# Editing a minibinder against a Bacillaceae cupin

The target was a cupin from Bacillaceae, possibly a single domain of it: MEILLPTKGYPKRSIEEMESNWIVRQKQLTSQNGQPVRSFTLIGDTTGQFPGAEGFITDPHDFQLSKYCLAANAKTDFQKHDYVTALFSISGKWRVYWGNEFNEIDGELELDQWDLISIPEGVWYGYENIDCKEGWMFKIKENHEIEPK

The starting 69-residue minibinder was: DDRSRRLVERIFPVAERAARRATGNPDERFRLIHLRGRVPPSSSPASDVDEEELERLLLADLAREPAAR

All structures and binding effects here were computed rather than measured, and may be mistaken.

## 1. R10N and R31Y

The first mutant replaced two binder arginines, R10 in helix 1 and R31 in the strand. Neither had assignable contacts, since the starting design could not be placed reliably on the target. The mutant was inferior by the score and was dropped. Its placement was also uncertain, leaving no structural explanation.

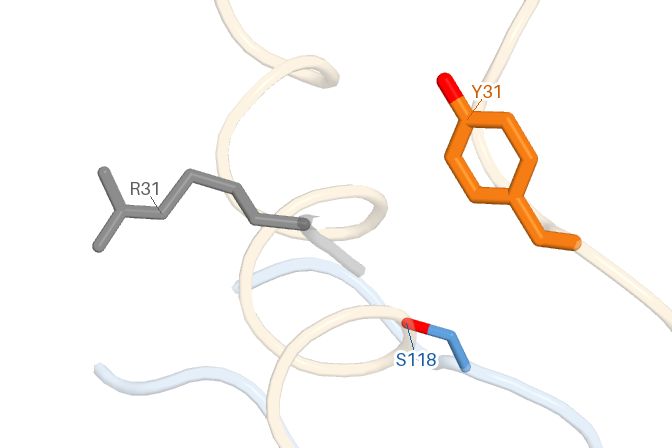
R31Y near target S118, with the old side chain gray, the new one orange and target residues blue. In every panel, a dashed line is a polar contact in that particular model; the discussion ignores those that don't recur across predictions.

## 2. F12N and L54K

These edits made two hydrophobic binder residues polar, F12 in helix 1 and L54 in helix 2, whose partners were still unknown. Predicted binding was reduced, so the starting design remained the parent sequence. No dependable pose emerged, although losing nonpolar surface may have hurt folding or docking.

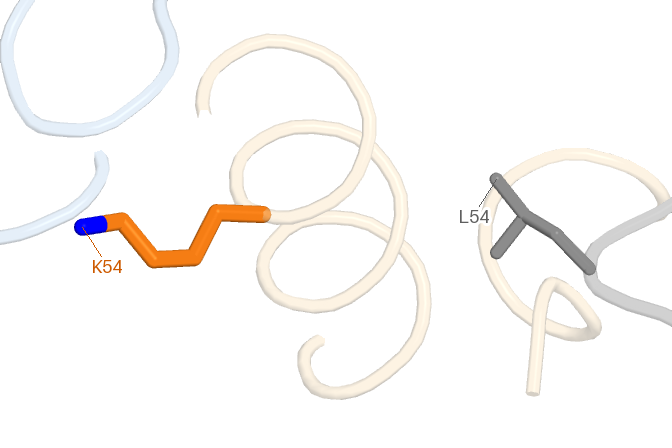
L54K, with no target residue close enough to draw.

## 3. E65H

Binder E65, in the loop after helix 2 and without defined contacts, became histidine. The mutant outperformed the parent sequence in silico and replaced it. The binder now had a credible pose, with H65 against target K67, I90 and W136. Histidine probably suited this partly hydrophobic patch better than a carboxylate did.

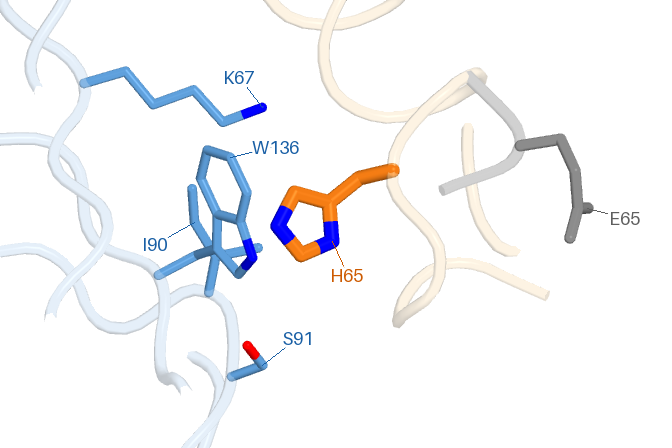
E65H beside target K67, I90, S91 and W136.

## 4. F30D

Binder F30, just before the strand, lay against target F88 and W114. Changing it to aspartate was predicted to weaken binding greatly, and the edit was discarded. The binder no longer docked convincingly, suggesting that this aromatic cluster was an anchor that could not accommodate a small, charged group.

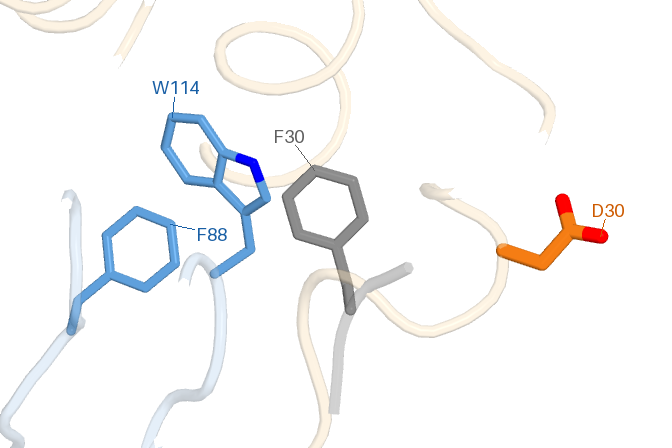
F30D overlaid on the earlier pose, with target F88 and W114.

## 5. S44R

Arginine replaced S44, which sat in the binder's long central loop without a consistent target partner. Predicted binding improved, and the edit was kept. R44 only grazed target H144, while binder D61 gained contact with target L42. These modest changes did not clearly explain the benefit.

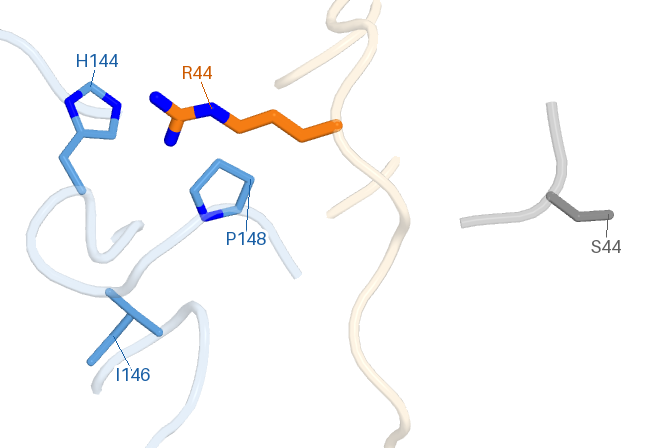
S44R near target H144, I146 and P148.

## 6. L7A

In helix 1, binder L7 touched target F63, V84 and E142. Trimming it to alanine left predicted binding essentially unchanged, and leucine stayed. Of those partners, A7 retained only E142. Other contacts were lost too, but the binder's tail reached target Q113 and W114, perhaps compensating.

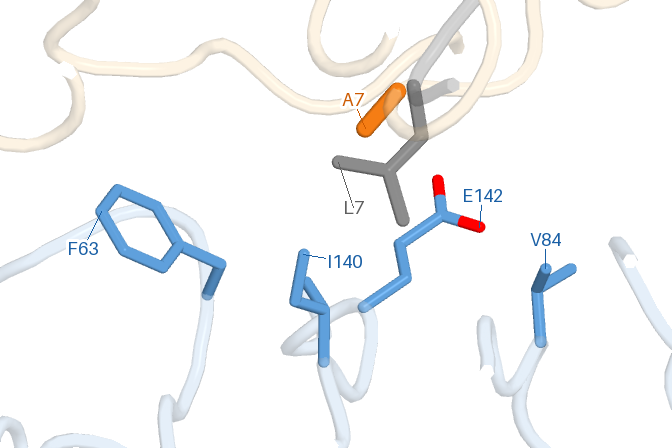
L7A among target F63, V84, I140 and E142.

## 7. L57V

This edit shortened binder L57 in helix 2, which contacted target M18, L42, I43 and F56. The mutant was superior by the score and became the parent sequence. V57 nestled against target L42, I43 and L65, while binder S42 and R44 gained a hydrogen bond and a salt bridge, respectively, to target E121. The smaller side chain may have let the binder settle differently.

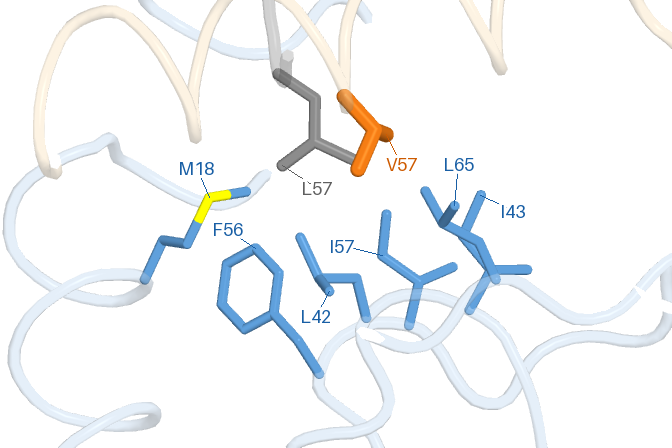
L57V with target M18, L42, I43, F56, I57 and L65.

## 8. E28L

Binder loop residue E28, which rested on target W114 and hydrogen-bonded to it, became leucine. The mutant performed comparably in silico and was not retained. L28 kept the packing without the hydrogen bond, suggesting that this bond contributed little overall.

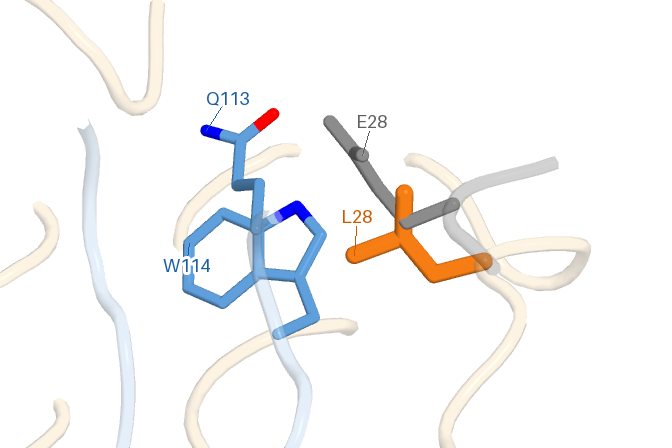
E28L beside target Q113 and W114.

## 9. L58I

Isoleucine replaced binder L58, a helix 2 residue touching target L65 and F138. Predicted binding was about the same, and the parent sequence stood. I58 met the same partners, so this hydrophobic patch apparently accepted either branching pattern.

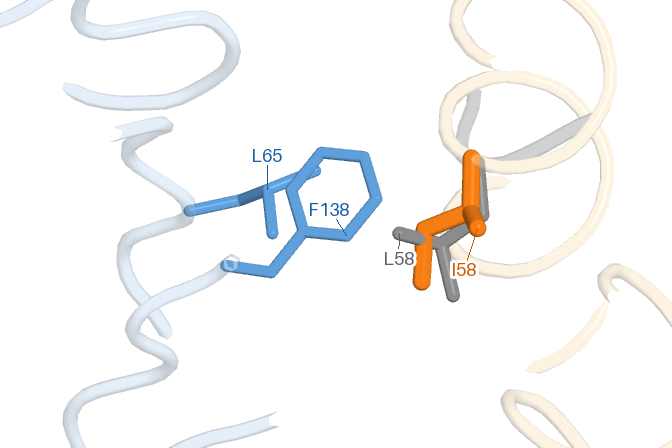
L58I with target L65 and F138.

## 10. H34F and A68G

Binder H34, just past the strand, brushed target S118, while A68 in the tail had no stable partner. Changing them to phenylalanine and glycine, respectively, was predicted to strengthen binding, and both edits were kept.

F34 made only glancing contact with target L109 and S118. In the tail, the backbones of G68 and A67 hydrogen-bonded to target K67 and S91, respectively, and binder R69 met target W136. Glycine's flexibility may have helped seat the tail, but neither edit was tested alone.

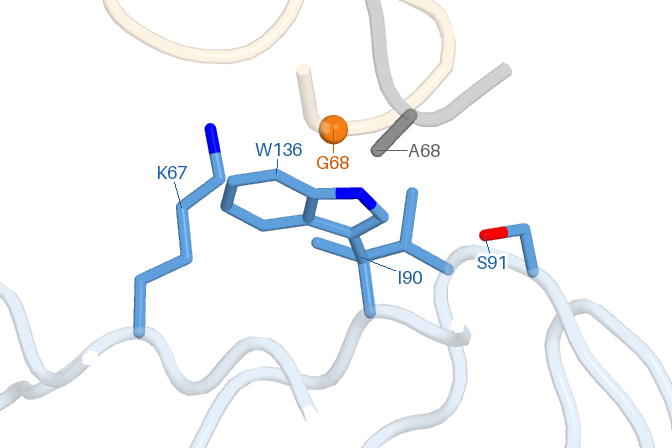
A68G near target K67, I90, S91 and W136.

## 11. A19V and R36P

Valine replaced binder A19, which touched target W114 from helix 1, and proline replaced binder loop residue R36, whose backbone hydrogen-bonded to target W98. The pair underperformed in silico and was dropped.

V19 reached target F88 as well as W114, but binder F30 lost F88 and binder T23 lost W114. P36 touched W98 without the hydrogen bond. Either crowding of the aromatic cluster or a constrained loop could have been responsible.

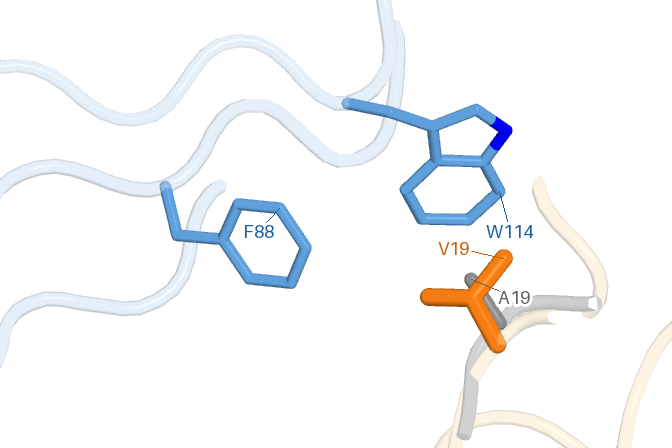
A19V beside target F88 and W114.

## 12. S4E

Binder S4, early in helix 1, sat against target V84 and P120. Glutamate here was predicted to impair binding severely, so serine stayed. E4 kept both partners and added a hydrogen bond to target S118, yet binder V8, V39 and S42 lost interactions with target L116, P120 and E121, respectively. A long, charged side chain probably fitted this largely nonpolar spot poorly and displaced its neighbours.

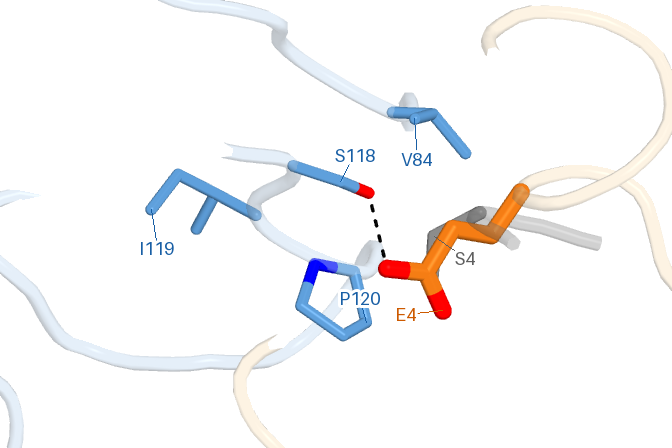
S4E with target V84, S118, I119 and P120.

## 13. G37S

Serine replaced binder G37, a central loop residue with no lasting target contact. The mutant was inferior by the score and was set aside. S37 reached target P120, but binder L35 lost that partner, and binder V8 lost target L116. The loop may have needed a conformation that glycine adopts more easily.

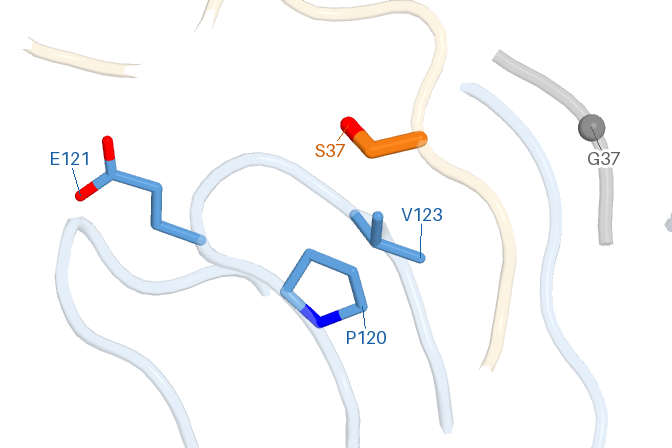
G37S near target P120, E121 and V123.

## 14. L7Y and S47P

Binder L7 in helix 1, by now touching only target V84, became tyrosine. Binder loop residue S47, which contacted target E142 and hydrogen-bonded to it through both backbone and side chain, became proline. Together the edits were predicted to improve binding, and they entered the parent sequence.

Y7 lay against V84 and E142 and hydrogen-bonded to the E142 backbone, while P47 kept only the packing. Binder D50, E53 and L54 gained contacts with target D62, F63 and I140, respectively. Tyrosine's reach or proline's rigidity may have helped, but their contributions could not be separated.

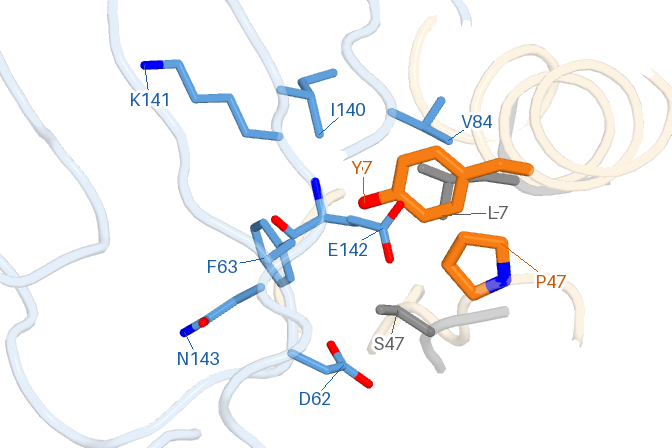
L7Y and S47P with target D62, F63, V84 and I140 through N143.

## 15. V49A

Binder V49, in the loop leading into helix 2, leaned on target F63. With alanine there, predicted binding was sharply reduced, and the edit was rejected. A49 had no persistent contact, and distant binder residues E28 and F30 lost interactions with target W114 and F88. Valine's bulk probably helped position the whole binder.

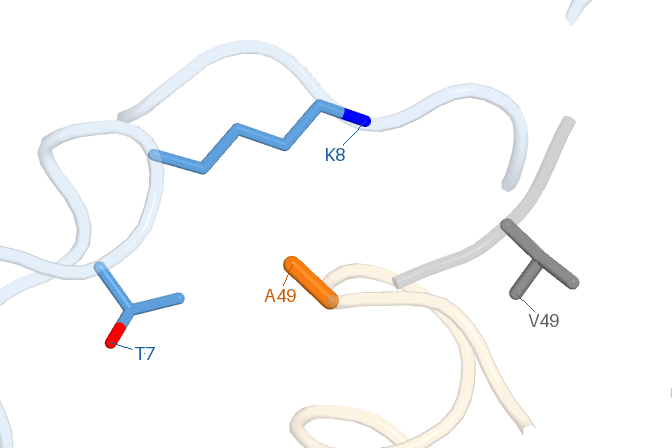
V49A in the mutant's pose, near target T7 and K8.

## 16. R56A

Alanine replaced binder R56, a helix 2 residue that skimmed target K8. The mutant was about level by the score and was not adopted. A56 touched target P6, while binder L54 lost target I140. The arginine seemed peripheral to the interface.

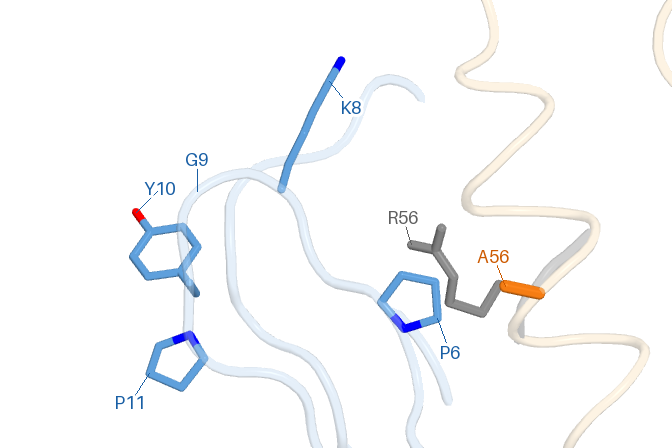
R56A near target P6, K8, G9, Y10 and P11.

## The final design and what this target favored

The best design was mutant 14, carrying L7Y, H34F, S44R, S47P, L57V, E65H and A68G. It was far superior to the start by the score and had a confidently modelled interface.

Its sequence was: DDRSRRYVERIFPVAERAARRATGNPDERFRLIFLRGRVPPSSRPAPDVDEEELERVLLADLARHPAGR

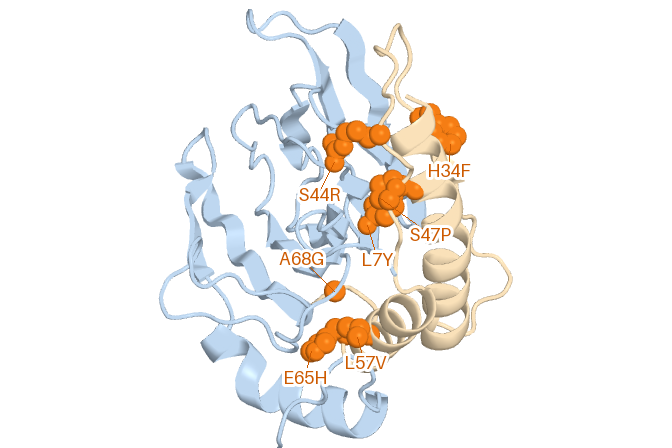
The final complex, with the target pale blue, the binder pale orange and side chains differing from the start as orange spheres.

The predictions favored hydrophobic anchors: an aromatic ring at binder position 30 against target F88 and W114, and valine's bulk at 49 against target F63. On helix 2, they preferred valine to leucine at 57 and accepted leucine or isoleucine at 58, facing the target's L42, I43, L65 and F138 surface.

Polar contacts framed these anchors in the model. The backbones of binder R31 and I33 paired with target L116 and S118, binder R44 formed salt bridges with target E121 and E142, and binder Y7 hydrogen-bonded to the E142 backbone. Histidine was preferred to glutamate at binder position 65, and small residues were favored at 4 and 37. Binder Y7 with P47, and F34 with G68, were supported only as pairs.

The predictions argued most strongly against acidic residues at binder positions 4 and 30 and against shrinking V49. They also disfavored G37S and the paired edits at 10 and 31, 12 and 54, and 19 and 36. Where a new local contact came with a worse prediction, established contacts had been lost elsewhere.